How does a nanobody grip a surface that mixes charge with grease? This site, on a ClpX-type ZB domain-containing protein from Phycisphaerae, sets acidic side chains beside aromatic and aliphatic ones, across loops, strands and helices. A binder must displace water from both kinds of surface and offer something in return.

The target: MHRPGADPLDMNPEDFWCDFCRRPWSDKIPFVEGHRGSCICGNCLSMAWIAVETDDPELVRGEFFCVMSQESTADRAAQNRGDDPGWSSPSGPDAVISRKMIRMAAAVLSQDQENNWKKPPLPPQSSE

The starting nanobody: QVQLQESGGGLVQAGGSLRLSCTTSGRISNNYSVSWFRQAPGEEREFVGAIRGLVGSTDYADSVKGRFTISRDNAKNTFYLQMNSLKTEDTAVYYCAARRGPILRSAKLYDYWGQGTQVTVSS

Here is the predicted structure of the unmutated complex.
């Protein structure tokens, strides 16, 4: 998202905020940009990755708008992804990112030679 | 260390079309924005348009919107600027530039630059 009070005629990197925790963009912190200035930082992406790869029961299911792709559930259903869950930050804004976009962002960020972000290890699946 | 090289410039009649290419030194991360800038004699570098790799988002200056289109071919490590309905005011040296992060319109924020290719639109 864009920082409140950002000048649309003179944007700088720190005028872009993580949609999931509102931390400003910094070249020193892993970030991925989606559509229309949407962003996810490395810390939020780590939490989202764990949630979708462990099929967390608290994932967003049903109808949601993915801020990173700008897709509704109907848009995803037209691509046979209507059952795709989403993730939202437990302590942050109500923005949601879909499983597909989490996996795409993780692939991009883990292959980026200019940062140290890695897919976090998955916890043991000890519960049902 | 990203290396960029433009090609495809030349002389074209007003109303014509031209496609510029920007070839990178290898596959750059989808976390890079690739932008086209242009510079007419005696003027500052002007934002033309950009593409960002993850979702393929594009942004265009109002002066070229609807006439210019940016695309990429990942297999060829190449970005394209398709210029249609060319006008004499489009005459400039065209540069591709790259920056890790979001699309930004200020040339001073870009880290990597090509050497430029001349486009001349005659009436």
């Amino acid at each position: 998202m864009h920082r409140p009070g950002a000048d649309p005629l003179d944007m700088n990197p720190e005028d872009f905020w993580c949609d999931f925790c509102r931390r400003p963009w910094s070249d020193k912190i892993p970030f991925v940009e989606g559509h229309r200035g949407s962003c996810i930082c490395g810390n939020c992406l780590s939490m989202a990755w764990i949630a979708v790869e462990t099929d967390d029961p608290e994932l967003v299911r049903g109808e949601f708008f993915c801020v990173m792709s700008q897709e509704s559930t109907a848009d995803r259903a037209a691509q046979n992804r209507g059952d795709d869950p989403g993730w939202s930050s437990p302590s942050g804004p109500d923005a949601v990112i879909s499983r597909k976009m989490i996996r795409m962002a993780a692939a991009v960020l883990s292959q980026d030679q200019e940062n140290n972000w890695k897919k976090p290890p998955l916890p043991p699946q000890s519960s049902e | 260390q990203v290396q960029l090289q433009e090609s495809g410039g030349g002389l074209v009649q007003a109303g014509g079309s031209l496609r510029l290419s920007c070839t990178t030194s290898g596959r750059i991360s989808n976390n890079y924005s690739v932008s086209w800038f242009r510079q007419a004699p005696g003027e500052e570098r002007e934002f033309v348009g950009a593409i960002r790799g993850l979702v393929g988002s594009t942004d265009y200056a109002d002066s070229v919107k609807g006439r210019f289109t940016i695309s990429r071919d990942n297999a060829k490590n190449t970005f394209y600027l398709q210029m249609n309905s060319l006008k004499t005011e489009d005459t400039a040296v065209y540069y591709c530039a790259a920056r890790r992060g979001p699309i930004l319109r200020s040339a001073k924020l870009y880290d990597y630059w090509g050497q430029g290719t001349q486009v001349t639109v005659s009436s």

Every structure and outcome here is a computational prediction, untested by experiment. Numbering runs sequentially along each chain, without an antibody scheme. Mutations are always in the binder, and each mutant is built on, and compared with, the best design so far, the incumbent.

In which direction does Val55Ile+Tyr112Trp push binding? Val55, in CDR2, rests against target Gly34 and His35, while the binder's Tyr112, in CDR3, grazes target Glu114.

Result: Sharply downward, in the prediction. The mutant has no reliable placement on the target, so no contacts tell us which enlargement is responsible.

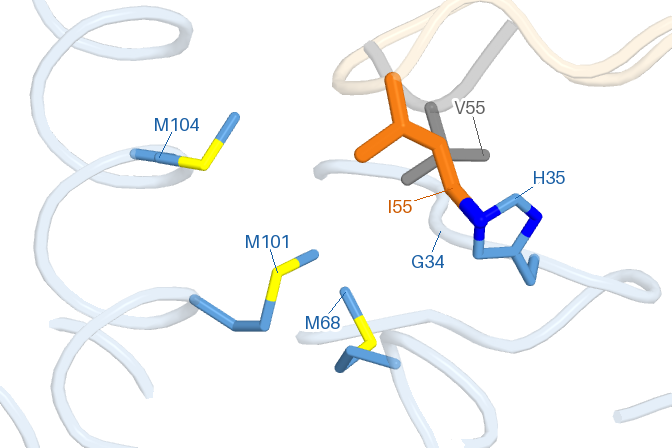
Val55Ile near target Gly34 and His35, with the old side chain gray, the new one orange and target residues blue. Only one of the repeated predictions is pictured each time, with dashes for its possible hydrogen bonds; the text follows the consensus of the predictions, so the two can differ.

Does Arg100Val+Leu104Phe undermine what the incumbent does well? In CDR3, Arg100 forms a salt bridge with target Asp112 and leans on Glu114; Leu104 covers target Met11, Asn12, Pro13 and Phe16.

Result: Yes, predicted binding weakens. Val100 still touches Glu114 but cannot form the bridge, and Phe104 loses Met11. Either loss could matter, and new contacts from binder Ser29 to target Asp112 and binder Leu109 to target Pro13 apparently fail to compensate.

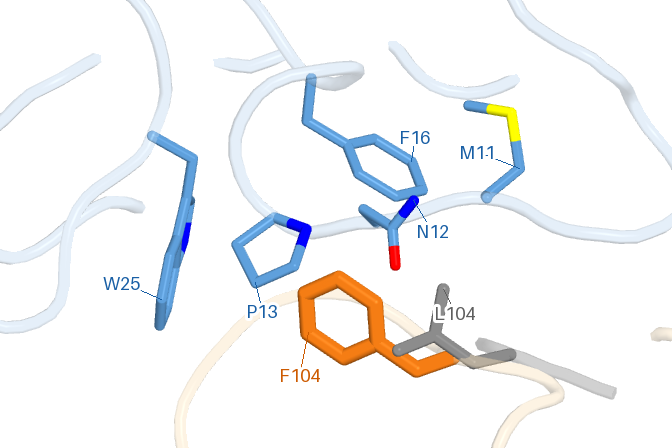
Leu104Phe beside target Met11, Asn12, Pro13 and Phe16.

Would Gly101Glu disrupt binding? This CDR3 glycine only brushes target Trp25 and Glu33.

Result: No, modelled binding looks undisturbed. Glu101 lies against both residues, and the extra contact may offset the cost of bringing two acids together. The incumbent keeps its glycine.

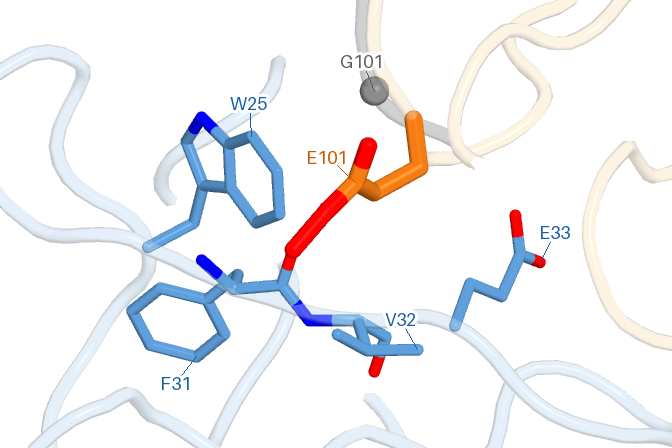
Gly101Glu with target Trp25 and Glu33.

Suppose Tyr32His+Arg100Lys were present: would this become a poorer binder? Tyr32, in CDR1, hydrogen-bonds to target Glu114, near Arg100's bridge to Asp112.

Result: Yes, a poorer one is predicted. Lys100 pairs with both acids, but His32 has no lasting contact. Since the positive charge survives, suspicion falls on the lost tyrosine bond, though the pair cannot prove it.

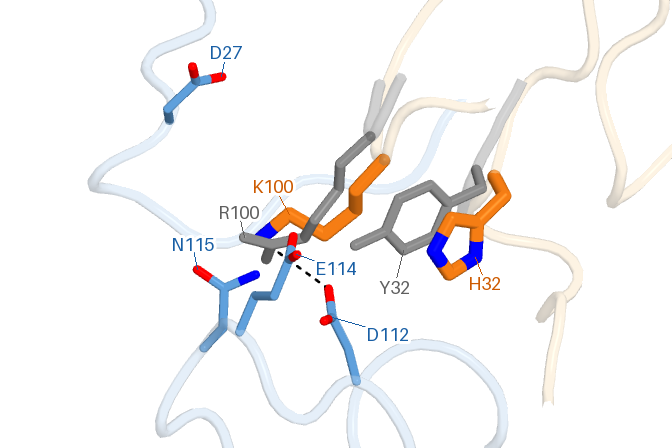
Tyr32His+Arg100Lys near target Asp27, Asp112, Glu114 and Asn115.

Is Arg99Lys+Pro102Ala enhancing, neutral or detrimental? In CDR3, Arg99 touches target Pro13 and forms a salt bridge with Asp27, while Pro102 sits against target Phe16 and Trp25.

Result: Strongly detrimental to computed affinity. No dependable complex emerges. Lysine has less reach than arginine, and alanine covers less aromatic surface than proline; either might contribute.

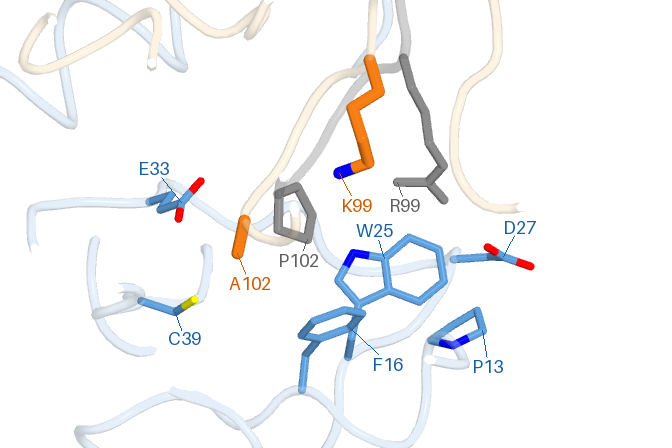
Arg99Lys+Pro102Ala among target Pro13, Phe16, Trp25 and Asp27.

Would Tyr32Asn make the binder better? It changes only the residue that hydrogen-bonds to target Glu114.

Result: Probably not; it is predicted to be worse. Asn32, like histidine earlier, finds no steady partner. Both can donate hydrogen bonds, so what they lack is likely tyrosine's reach.

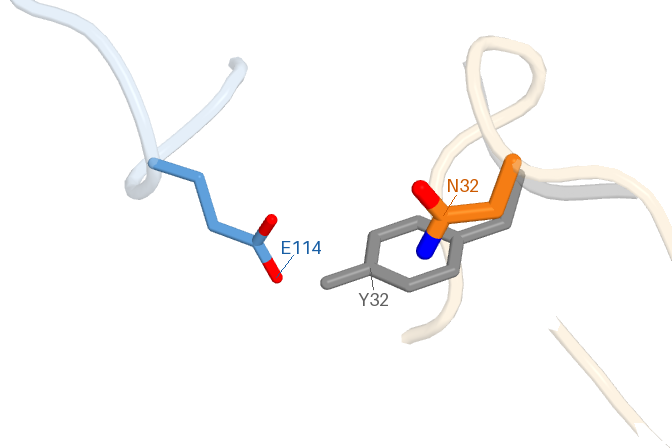
Tyr32Asn with target Glu114.

Which way does Asn30His+Arg99Gly move binding? Asn30, in CDR1, meets Val108 on a target helix, and Arg99 engages target Pro13 and Asp27.

Result: Far downward, as modelled, with no trustworthy pose. Glycine removes the bridging side chain and may loosen CDR3. Both mutants that replace Arg99 fare badly, but neither isolates it.

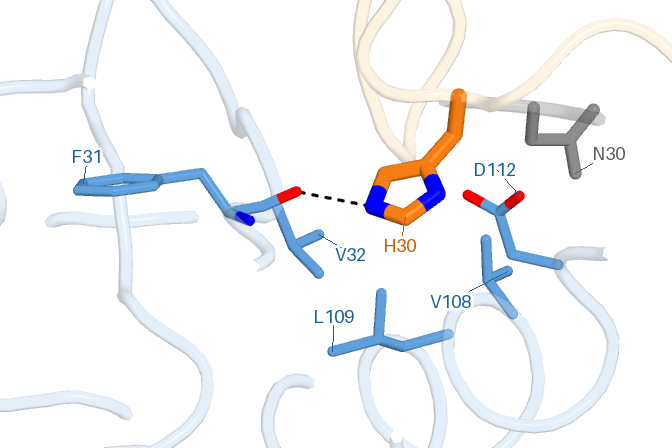
Asn30His near target Val108, Leu109 and Asp112.

Does Gly101Lys undercut the incumbent? Here a positive side chain replaces the glycine that skims target Trp25 and Glu33.

Result: Yes, severely, in the prediction. The binder cannot be placed with confidence, leaving no contacts to explain why glutamate is tolerated and lysine is not. Nearby acids evidently do not guarantee a home for a cation.

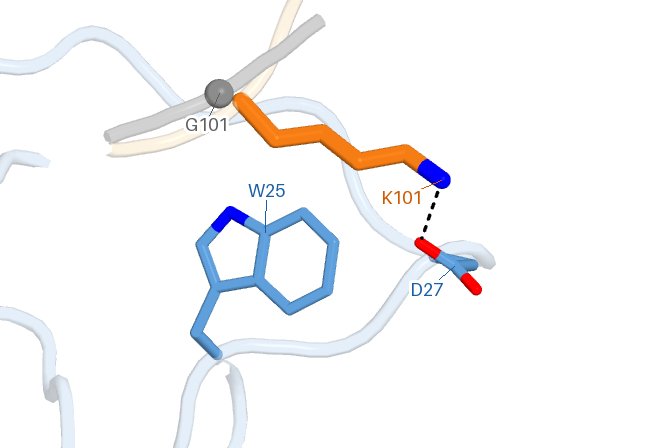
Gly101Lys with target Trp25 and Asp27.

Would Arg100Glu disrupt binding? It reverses the charge facing target Asp112 and Glu114.

Result: Yes, predicted binding is badly disrupted. No convincing pose remains, plausibly because the new carboxylate is repelled by those two acids.

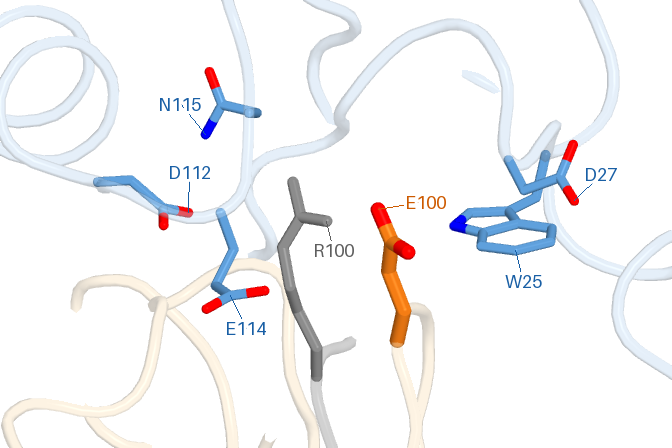
Arg100Glu near target Asp112, Glu114 and Asn115.

Suppose we introduce Asn31Gln+Leu54Asp: is the binder poorer? Asn31, in CDR1, hydrogen-bonds to the backbone of target Phe31 and touches Val108. Leu54, in CDR2, nestles against target Val32 and Met104.

Result: Yes, it is expected to bind less well. Gln31 preserves both contacts, whereas Asp54 only grazes target Val32 and Glu33. The likelier cost is putting a charge against a hydrophobic patch.

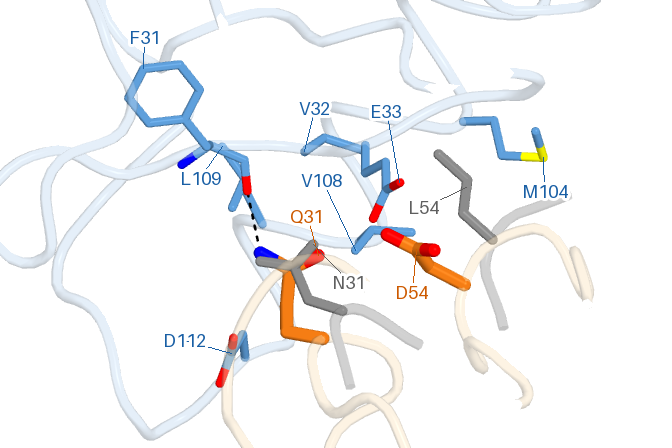
Asn31Gln+Leu54Asp with target Phe31, Val32, Glu33, Met104 and Val108.

How should we classify Ile103Leu: enhancing, neutral or detrimental? Ile103, in CDR3, makes glancing contact with target Phe16 and Glu33.

Result: Enhancing, by prediction, and this mutant becomes the incumbent. Leu103 makes a backbone hydrogen bond to Glu33, on a target strand. Moving the side-chain branch away from the main chain may let the loop settle closer.

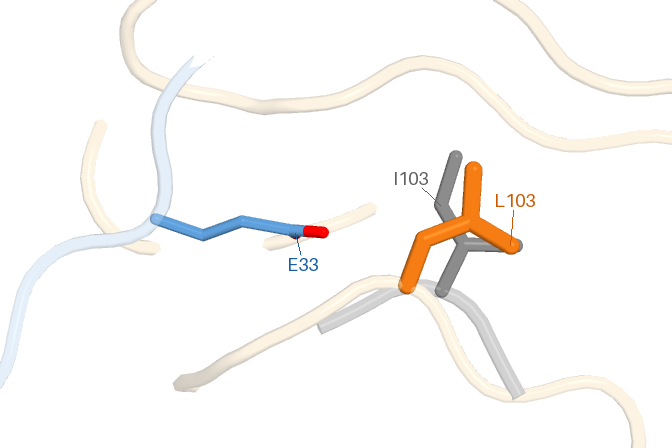
Ile103Leu beside target Glu33.

Would Leu54Phe+Arg100Tyr make the binder better? In the new incumbent, Leu54 contacts target Val32, Met101, Met104, Ala105 and Val108. Arg100 forms salt bridges with target Asp112 and Glu114 and hydrogen-bonds to the backbone of Asp27.

Result: Probably, yes; the predicted gain is large, and both mutations carry forward. Phe54 meets the same five residues, perhaps filling the patch more fully. Tyr100 lies against both acids and hydrogen-bonds to target Asp112 and Asn115, so a positive charge seems dispensable here. Binder Ser29 takes over from Asn31 in bonding to Asp112, and Tyr32 settles against Glu114. Neither mutation can claim the credit alone.

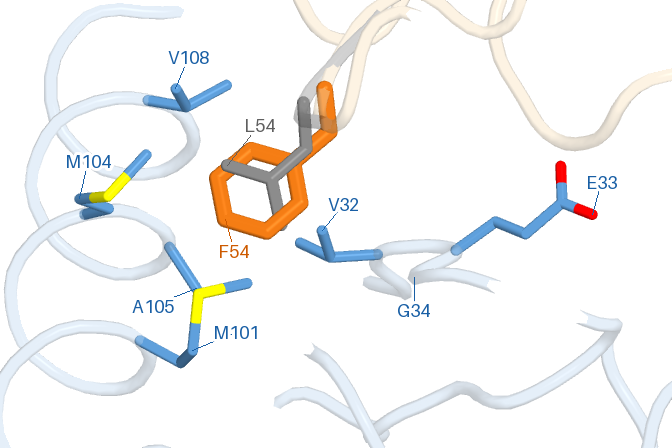
Leu54Phe among target Val32, Met101, Met104, Ala105 and Val108.

In which direction does Ser57Gly+Leu103Asn push binding? Ser57, in CDR2, lightly touches target His35, and Leu103 holds its backbone bond to target Glu33.

Result: Steeply downward, as computed, so the incumbent stands. Both contacts survive, and only binder Pro102's contact with Glu33 disappears, which hardly explains such a drop. A looser CDR2 or a polar residue at 103 may be responsible.

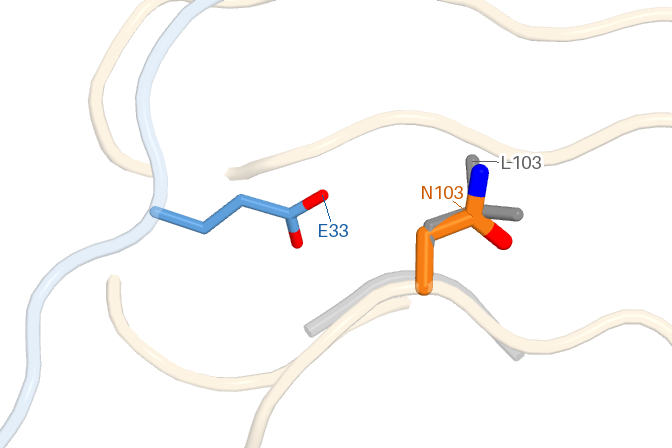
Leu103Asn beside target Glu33.

Does Pro102Ile+Leu104Pro undermine the incumbent's strengths? Pro102 now rests on target Phe16, Trp25 and Glu33, and Leu104 on target Met11, Asn12 and Pro13.

Result: No, it builds on them, improving predicted binding and becoming the incumbent. Ile102 contacts target Phe16 and Phe31, and Pro104 also meets Phe16. Binder Asn31 gains contact with target Val32, Ser57 with His35, and Arg52 a hydrogen bond to the Gly34 backbone, while Arg99 loses its bridge to Asp27. Relocating the proline may reshape CDR3 and reseat the neighbouring loops.

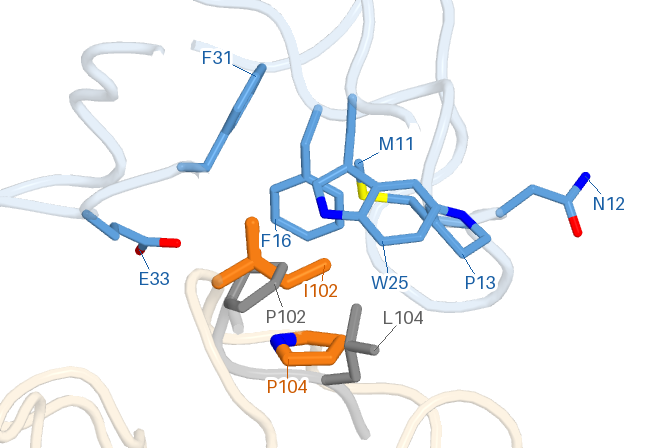
Pro102Ile+Leu104Pro with target Pro13, Phe16, Trp25 and Phe31.

Would Asn31Ile+Arg52Ser disrupt binding? Asn31 bonds to the backbone of target Phe31 and touches Val32. Arg52, in CDR2, forms a salt bridge with target Glu33 and bonds to the Gly34 backbone.

Result: Yes, modelled binding suffers greatly, and the mutant is dropped. No reliable pose is found. Isoleucine's side chain cannot hydrogen-bond and serine is short and uncharged, so two holds on the target strand probably vanish together.

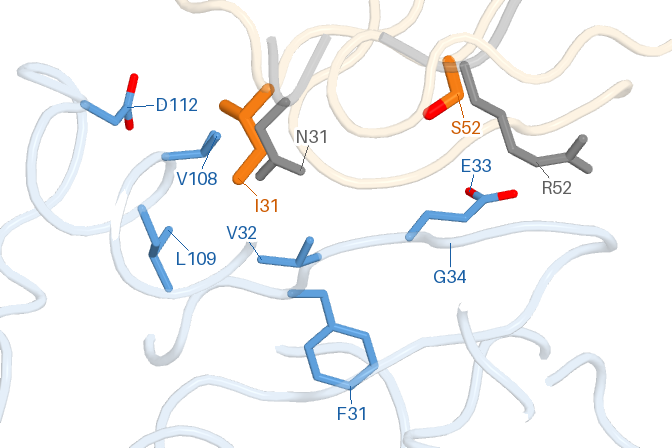
Asn31Ile+Arg52Ser along target Phe31, Val32, Glu33 and Gly34.

The best design overall carries Leu54Phe+Arg100Tyr+Pro102Ile+Ile103Leu+Leu104Pro. Its interface is confidently modelled, and it is predicted to bind far better than the starting nanobody.

Its sequence: QVQLQESGGGLVQAGGSLRLSCTTSGRISNNYSVSWFRQAPGEEREFVGAIRGFVGSTDYADSVKGRFTISRDNAKNTFYLQMNSLKTEDTAVYYCAARYGILPRSAKLYDYWGQGTQVTVSS

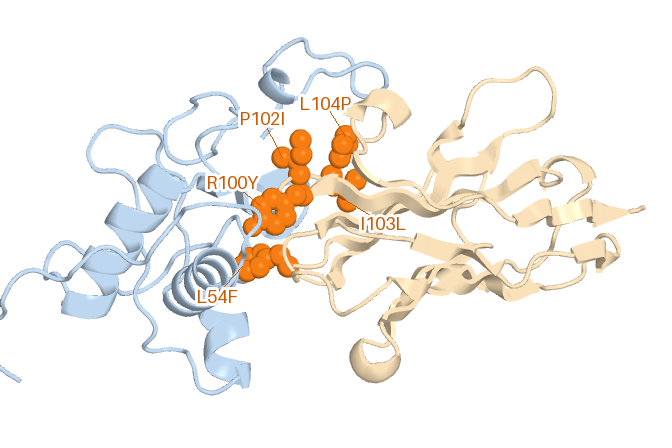
The final complex, with the target pale blue, the binder pale orange and side chains that differ from the start as orange spheres.

So what does this target want? Along its strand from Phe31 to His35, the predictions favor polar anchors: an amide at binder position 31, Arg52 against the acid, and a backbone bond from Leu103, with Val55 packed alongside. On the hydrophobic patches, they favor binder Phe54 against target Val32 and the helix, and binder Ile102 with Pro104 around target Phe16. At target Asp112 and Glu114, they favor hydroxyl donors: binder Ser29 and the long-reaching Tyr32 and Tyr100.

In the binder, the predictions argue against an acid at 100, lysine at 101 and shorter side chains at 32. On evidence from paired mutations only, they also discourage an acid at 54, asparagine at 103, replacing Arg99, and stripping the polar anchors from 31 and 52.